# Nanobody Substitutions Against an OmpR/PhoB-Type Domain Protein

The target is an OmpR/PhoB-type domain-containing protein from Enterobacterales.

Target sequence: MDKTIFGYYIEPDVYFDINKRMLVNVDKNIRSHSYSPVTLRETMFHLLVYLLENAKGNIISNSDILLNVWDNYGLSSSNQRLWQVMNALKIKLNSVGVTEDFIMRVESKGYYVRENLVNILYTNKKSSFAGNHSDADQVIY

Starting nanobody, numbered sequentially rather than by an antibody scheme: QLQLVESGGGLVQAGGSMRLSCAASRNILLFPMGWHRQAPGKQRELVAKIFLIITDYADSVKGRFTISRDNTKNTVYLQMNSLKVEDTAVYYCAAYDGISGEEYWGQGTQVTVSS

Computed backbone of the complex, before any changes:
């Protein structure tokens, strides 16, 4: 186990920090607008992580999502609850600048994530930077 | 390949302030960046790191040092306040590519804090 995922970068400008459960828009080249950082509650966080880990060009079924995001955490699950949390997640993603078609419903099959927009960010325990991320609430611009 | 060039070091009296700069040769957006220091006869230690909006500090410098970055200049800064003789060291800028894991180091800049 030489690598650990510490975050995901969603093109063009969004960073998802796993430890802080936070979505942040990153101003690369333009400062004409600002987005507030968004923290994800537990089930919504687990939903996003599951989608990012498992949507490698594949459609993820409702039943797989319900199992891995609700049932395996001891939560009551239903398609209505999945629909509600998924819609809330899409709103949160859009509020930080993620394109509306990042997560798409595929009728009667499940959900599809545009994986080509996703960059996985790793840390190595042997690196000179190894260790925990500290305080995400220390924002430096 | 990424090149890092430190500047801003020198001699300062205890209690004083100094700002180090680290200029990168290209875009550093997805590079975790940091400052390390090495005092004579000691192991190199991580002083501060920054990735995007997230920062972390060694306990010995918390409250005195601030790491920051300027995205438009591909530059990372270390503002050092309330300097102590114990802060005397060569300070190195470092980066690693979060995608590939490759690490890059600057040449170092000497900081000397006199009593």
């Amino acid at each position: 186990m030489d690598k650990t995922i510490f975050g995901y970068y969603i093109e063009p400008d969004v960073y998802f920090d796993i430890n802080k459960r936070m979505l942040v828009n990153v101003d690369k080249n333009i400062r004409s607008h600002s987005y507030s950082p968004v923290t994800l509650r537990e089930t919504m966080f687990h939903l996003l992580v599951y989608l990012l880990e498992n949507a490698k060009g594949n459609i993820i079924s409702n039943s797989d999502i319900l199992l891995n995001v609700w049932d395996n955490y001891g939560l009551s699950s239903s398609n209505q609850r999945l629909w509600q949390v998924m819609n809330a997640l899409k709103i949160k993603l859009n509020s930080v600048g993620v394109t509306e078609d990042f997560i798409m419903r595929v009728e009667s099959k499940g959900y599809y994530v545009r994986e080509n927009l996703v960059n996985i960010l790793y840390t190595n325990k042997k690196s000179s930077f190894a260790g925990n991320h500290s305080d995400a609430d220390q924002v430096i611009y | 390949q990424l090149q890092l060039v430190e500047s801003g070091g020198g001699l300062v009296q205890a209690g004083g302030s100094m700002r180090l700069s680290c200029a990168a040769s290209r875009n550093i957006l997805l590079f975790p960046m940091g400052w390390h220091r090495q005092a004579p006869g000691k192991q190199r230690e991580l002083v501060a790191k920054i990735f995007l909006i997230i920062t972390d500090y060694a306990d010995s410098v918390k409250g005195r040092f601030t790491i920051s970055r300027d995205n438009t200049k591909n530059t990372v800064y270390l503002q050092m306040n309330s300097l102590k003789v114990e802060d005397t060291a060569v300070y190195y800028c470092a980066a690693y590519d979060g995608i590939s894991g490759e690490e890059y180091w600057g040449q170092g800049t000497q900081v000397t804090v006199s009593s």

Every structure and binding effect here is computed, not measured.

## 1. Asp56Leu

Asp56, in the binder's CDR2, only grazes target Ser134. What happens with a hydrophobic leucine here?

Prediction: The variant ranks lower than the starting design, our initial reference. No reliable pose emerges, but leucine may be poorly suited to these polar surroundings.

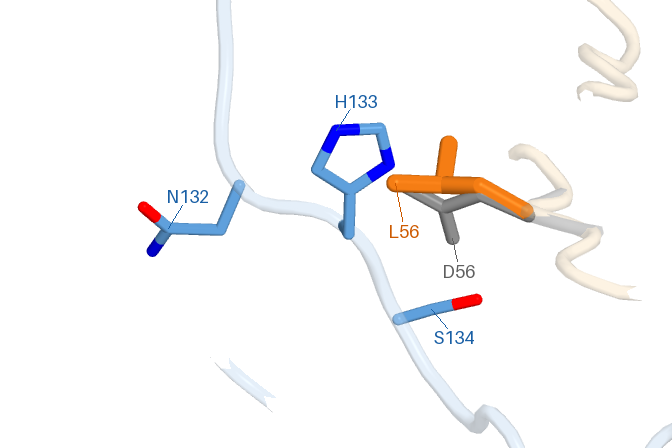
Asp56Leu overlaid on the reference pose near target Asn132, His133 and Ser134, with the old side chain gray, the new orange and the target blue. The close-ups each come from a single predicted structure, whose polar contacts are dashed; a bond that most other predictions lack is treated as absent in the text.

## 2. Ile53Leu

CDR2's Ile53 rests against target Val24. Does moving its side-chain branch matter?

Prediction: The ranking hardly changes, and the reference stays. Leu53 meets target Ile140 instead, while binder Leu29 loses target Tyr9, suggesting a roughly even exchange of hydrophobic contacts.

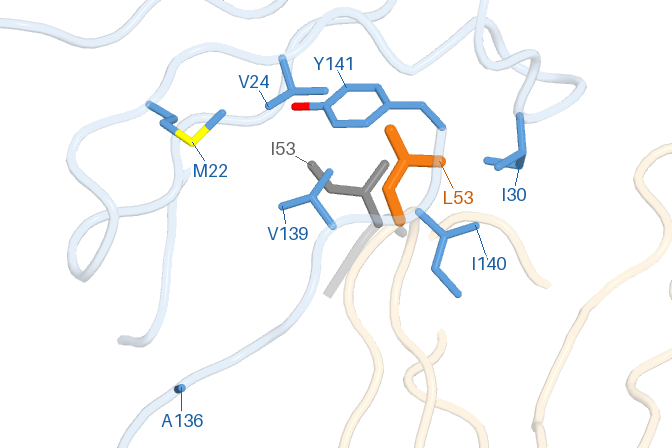
Ile53Leu near target Val24 and Ile140.

## 3. Ile53Val and Glu103Thr

Binder Ile53 touches target Val24, while CDR3's Glu103 contacts target Ser127 and hydrogen-bonds to Ser128's backbone and side chain. What if both are shortened?

Prediction: The pair is expected to reduce affinity sharply and gives no dependable pose. Threonine may not reach the serines, though neither substitution can be blamed alone.

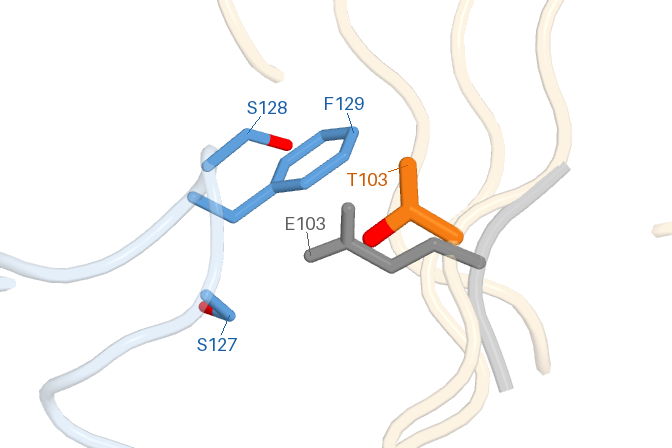
Glu103Thr overlaid on the reference pose near target Ser127, Ser128 and Phe129.

## 4. Asp56Ser

Binder Asp56 sits at the edge of target Ser134. How does a small, polar serine fare?

Prediction: It ranks level with the reference and is not kept. Ser56 touches and hydrogen-bonds to target Asp137; this site appears to accept a polar replacement more readily than leucine.

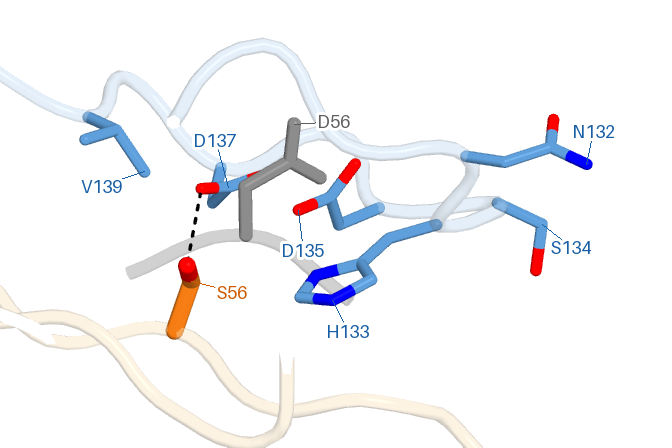
Asp56Ser near target Ser134 and Asp137.

## 5. Tyr57Phe and Tyr96Trp

CDR2's Tyr57 has no consistent partner. CDR3's Tyr96 hydrogen-bonds to the target's Tyr122 backbone and leans on its Phe129. What do different aromatics do?

Prediction: Expected affinity is about the same, so both tyrosines stay. Trp96 keeps the backbone bond and trades Phe129 for target Thr123 and Asn124, perhaps an even swap.

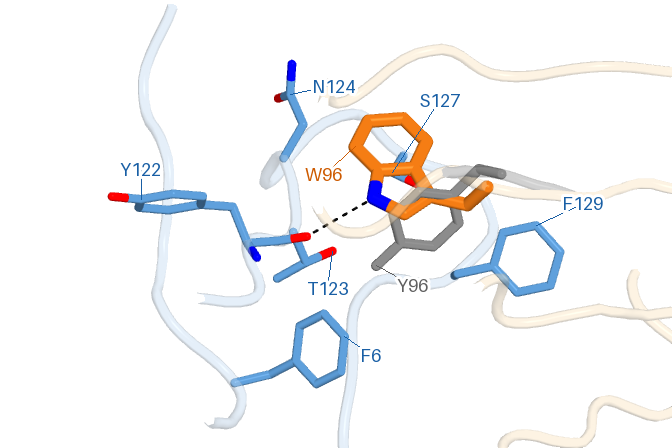
Tyr96Trp near target Tyr122, Thr123, Asn124 and Phe129.

## 6. Gly98Leu

Gly98 in CDR3 shares a backbone-to-backbone hydrogen bond with target Tyr122. What follows from giving it a side chain?

Prediction: Leucine is expected to reduce affinity. The pose is uncertain, but its bulk could disturb the close approach of the two chains.

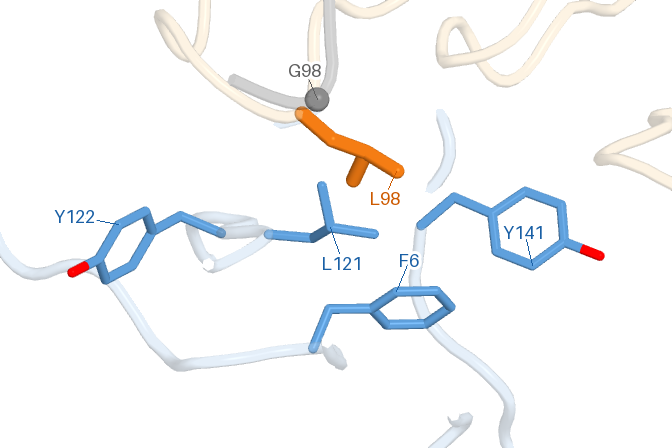
Gly98Leu near target Phe6, Leu121 and Tyr122.

## 7. Leu30Thr

CDR1's Leu30 lies against target Tyr9. How does the shorter, more polar threonine compare?

Prediction: This variant ranks lower, with no well-defined pose. Threonine probably offers the aromatic ring too little hydrophobic surface.

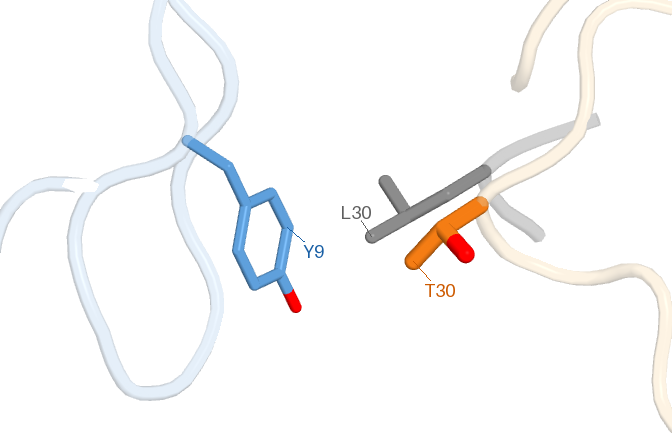
Leu30Thr beside target Tyr9.

## 8. Tyr96Gln

Binder Tyr96 reaches the target's Tyr122 backbone and Phe129 ring. What if a flexible amide takes its place?

Prediction: The variant ranks far higher and becomes the reference. Gln96 hydrogen-bonds to target Thr123 and Ser127 and contacts Thr123 and Phe129. Binder Leu30 gains target Leu121, and binder Pro32 gains target Phe6 and Phe129, although Leu29 loosens from target Tyr9. The slimmer side chain plausibly satisfies the hydroxyls while letting CDR1 settle in.

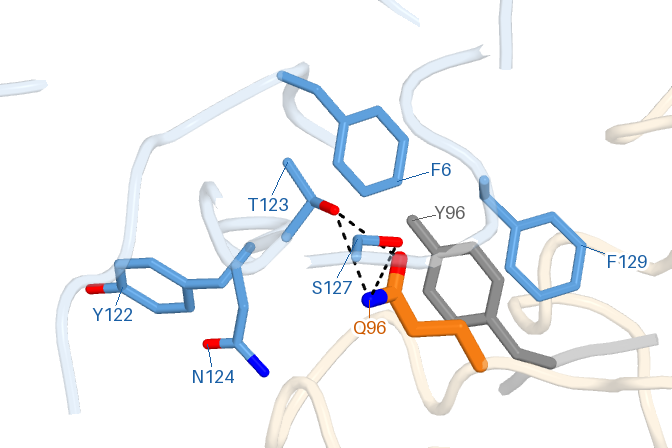
Tyr96Gln near target Thr123, Ser127 and Phe129.

## 9. Phe51Ile

CDR2's Phe51 nestles among Phe6, Tyr15 and Leu121 on the target's strands. What changes with an aliphatic side chain?

Prediction: Isoleucine is expected to reduce affinity greatly. It keeps both aromatic partners but misses Leu121, and binder Ser100 loses its backbone bond to target Lys3. The broad ring seems to fill this patch better.

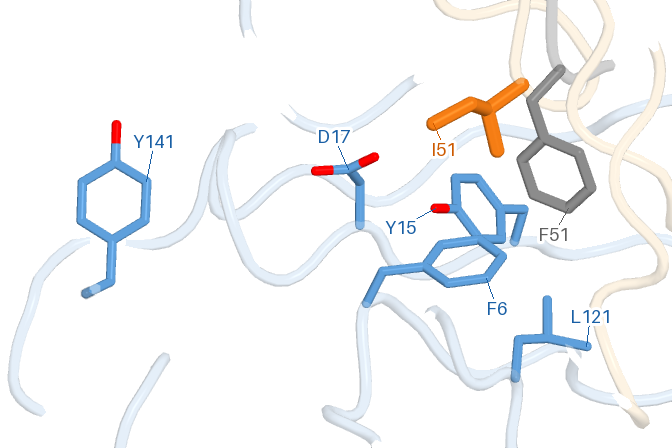
Phe51Ile near target Phe6, Tyr15 and Leu121.

## 10. Ala94Val

Ala94 in CDR3 touches target Phe129. Does extra hydrophobic bulk make a difference?

Prediction: The ranking holds steady, and alanine stays. Val94 meets the same ring, and binder Leu30 gains target Asn119. A methyl group apparently suffices.

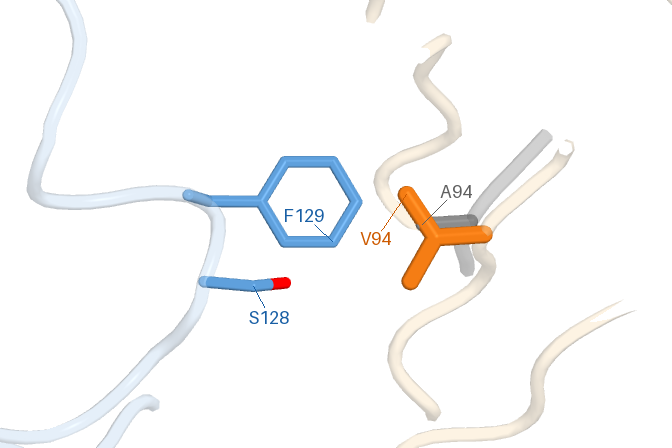
Ala94Val near target Ser128 and Phe129.

## 11. Ala95Ser and Gly98Leu

In CDR3, Ala95 brushes target Phe129 and Gly98 bonds to target Tyr122. How does this pair fare alongside Gln96?

Prediction: It ranks lower. Ser95 remains peripheral, while Leu98 keeps the backbone bond and contacts target Phe6 and Leu121. However, binder Leu30 and Phe51 lose Leu121, and Ser100 loses target Lys3. Leucine may displace existing contacts, consistent with variant 6, though serine could contribute.

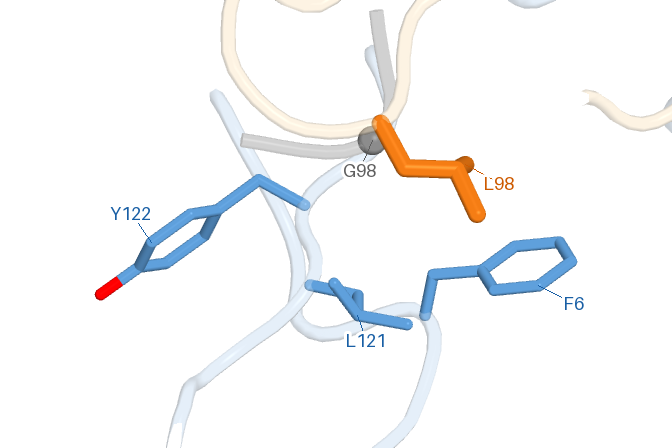
Gly98Leu beside target Phe6, Leu121 and Tyr122.

## 12. Ala58Lys

CDR2's Ala58 makes no lasting target contact. What does a long, positive side chain bring?

Prediction: Expected affinity is essentially unchanged, and lysine is not kept. Lys58 touches target His133 and bonds to it through its own backbone; binder Leu52 and Ile53 gain target Tyr9 and Val26, respectively. These additions leave the flat result unexplained.

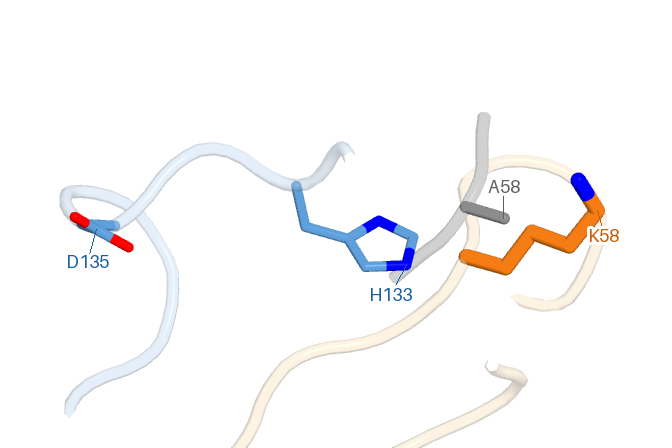
Ala58Lys near target His133 and Asp135.

## 13. Gly98Pro

Binder Gly98 pairs with the backbone of target Tyr122. What happens when rigid proline replaces it?

Prediction: The two rank about equally, and glycine stays. Pro98 preserves the bond and touches target Leu121. Binder Leu30, Leu52 and Ile53 gain contacts, while Ser100 loses target Lys3. Compactness may matter more here than flexibility.

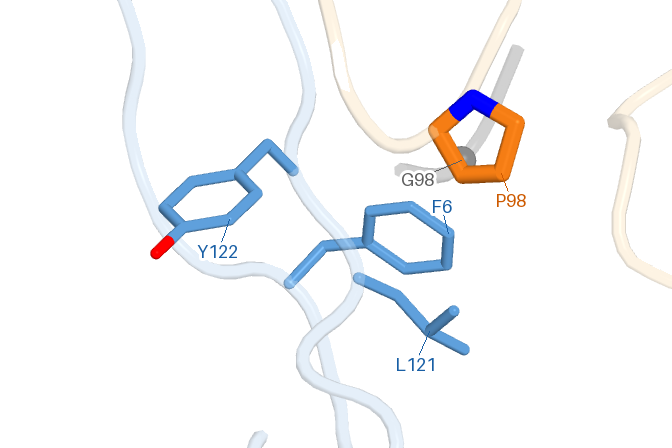
Gly98Pro near target Phe6, Leu121 and Tyr122.

## 14. Leu29Ile

CDR1's Leu29 now only skims target Tyr9. Does its isomer behave differently?

Prediction: Isoleucine ranks far lower. It finds no stable partner, and neighboring Leu30 loses target Leu121. Branching nearer the backbone may shift the loop, although the contacts hardly explain so large a drop.

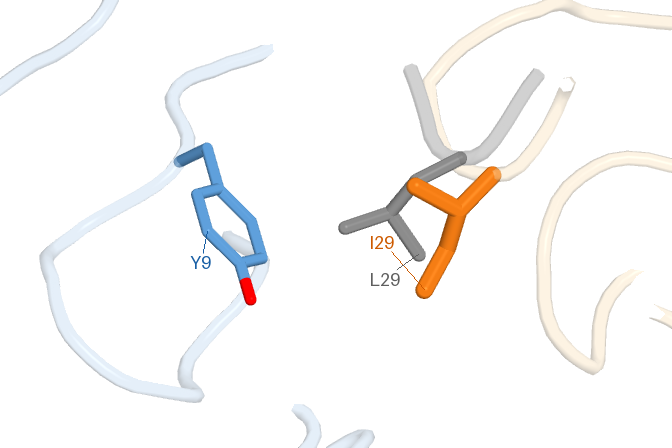
Leu29Ile beside target Tyr9.

## 15. Lys49Met and Gly98Val

CDR2's Lys49 lies along target Phe129 and hydrogen-bonds to its backbone; binder Gly98 bonds to target Tyr122. What do two hydrophobic substitutions do?

Prediction: Together they are expected to reduce affinity strongly, leaving no trustworthy pose. Methionine cannot donate lysine's hydrogen bond, and valine may crowd the backbone pairing, but their effects cannot be separated.

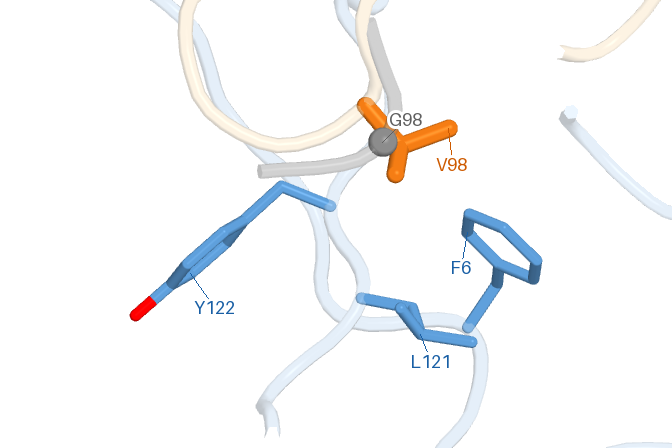
Gly98Val near target Phe6, Leu121 and Tyr122.

## 16. Leu52Ile

CDR2's Leu52 sits against target Tyr15 and Val26. Does branching matter here?

Prediction: The variant ranks much the same, so leucine stays. Ile52 keeps both partners, and binder Leu29 regains target Tyr9. Either shape seems to cover this patch.

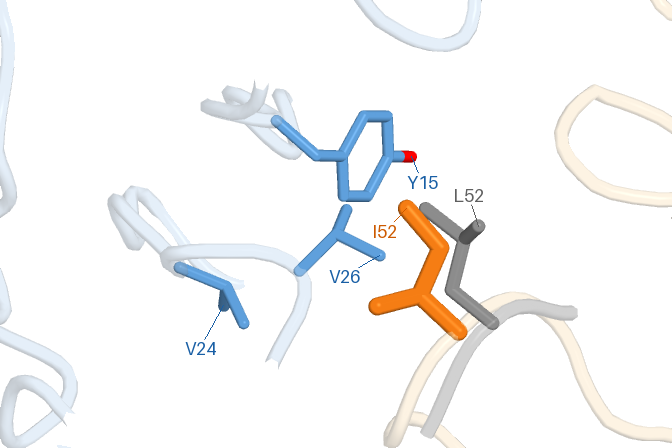
Leu52Ile near target Tyr15, Val24 and Val26.

## 17. Asp56Ser and Tyr57Arg

In the reference's CDR2, Asp56 lightly touches target Asp135, and Tyr57 lacks a regular partner. What if this segment becomes more positive?

Prediction: The pair is expected to enhance affinity, and both substitutions enter the reference. Ser56 contacts target Asp137, while Arg57 forms a salt bridge with target Asp135 and a backbone hydrogen bond to His133. Binder Leu52 gains target Tyr9. Charge complementarity is the likely reason. Serine alone was neutral in an earlier background, which points toward arginine or the combination.

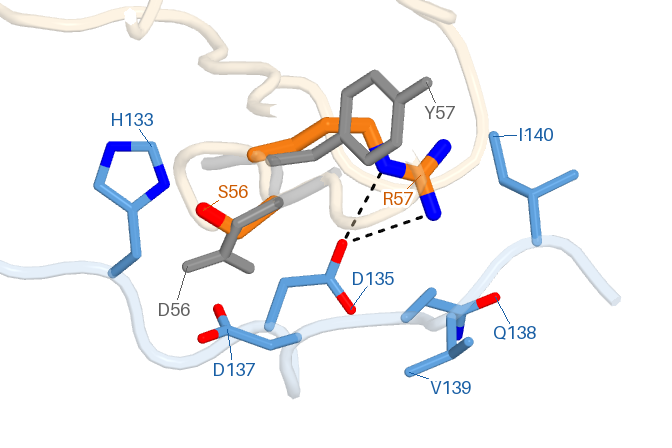
Asp56Ser and Tyr57Arg near target His133, Asp135 and Asp137.

## 18. Ile54Phe

CDR2's Ile54 contacts target Tyr15 and Asp137. How does a larger, aromatic side chain fare?

Prediction: It ranks higher and is kept. Phe54 touches target Tyr15, Met22, Ser134 and Ala136, plausibly bridging strands and loop. Binder Pro32 and Phe51 gain target His133, with Pro32 leaving Phe6 and Phe129. Binder Lys49 shifts its bond from the target's Phe129 backbone to Ala130's.

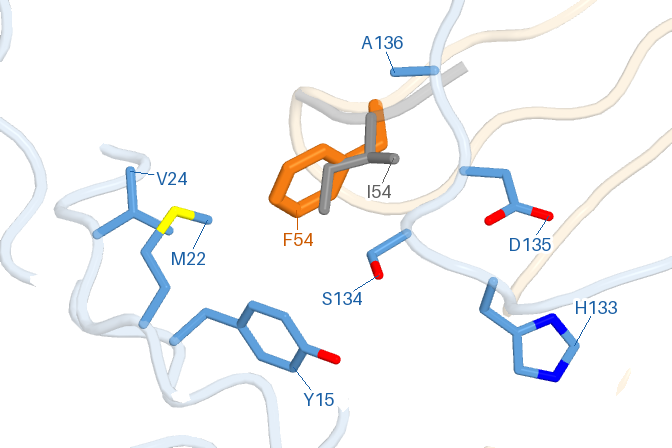
Ile54Phe near target Tyr15, Met22, Ser134 and Ala136.

## What the predictions favor

The best design combines Ile54Phe, Asp56Ser, Tyr57Arg and Tyr96Gln, and ranks far higher than the start.

Its sequence: QLQLVESGGGLVQAGGSMRLSCAASRNILLFPMGWHRQAPGKQRELVAKIFLIFTSRADSVKGRFTISRDNTKNTVYLQMNSLKVEDTAVYYCAAQDGISGEEYWGQGTQVTVSS

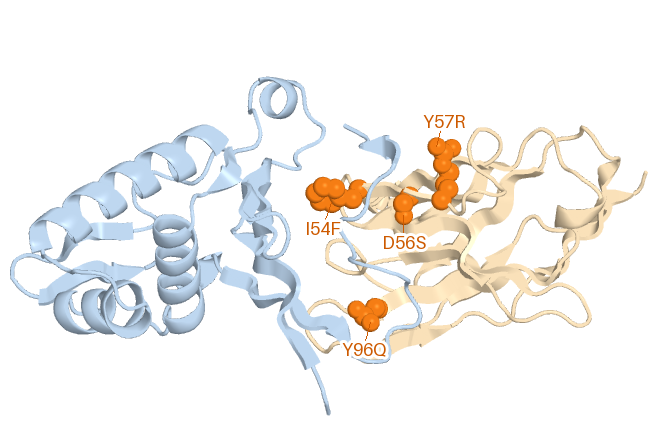
The final complex, with the target pale blue, the binder pale orange and side chains differing from the start as orange spheres.

Against the target's strands, the predictions favor hydrophobic binder residues: leucines at 29 and 30 beside target Tyr9, phenylalanines at 51 and 54 around target Tyr15, and either leucine or isoleucine at 52 and 53.

Around the target's Thr123 to Asp137 stretch, they favor polar partners. In the final model, binder Gln96 hydrogen-bonds to target Thr123, Ser127 and His133, and binder Glu103 to target Ser127 and Ser128. Binder Lys49 and Arg57 form salt bridges with target Asp135 and Asp137, respectively, although positions 49, 57 and 103 were never varied alone.

The predictions also favor a compact glycine or proline at binder position 98, preserving the backbone pairing with target Tyr122. They discourage leucine at 56 or 98, threonine at 30, and especially isoleucine at 29 or 51.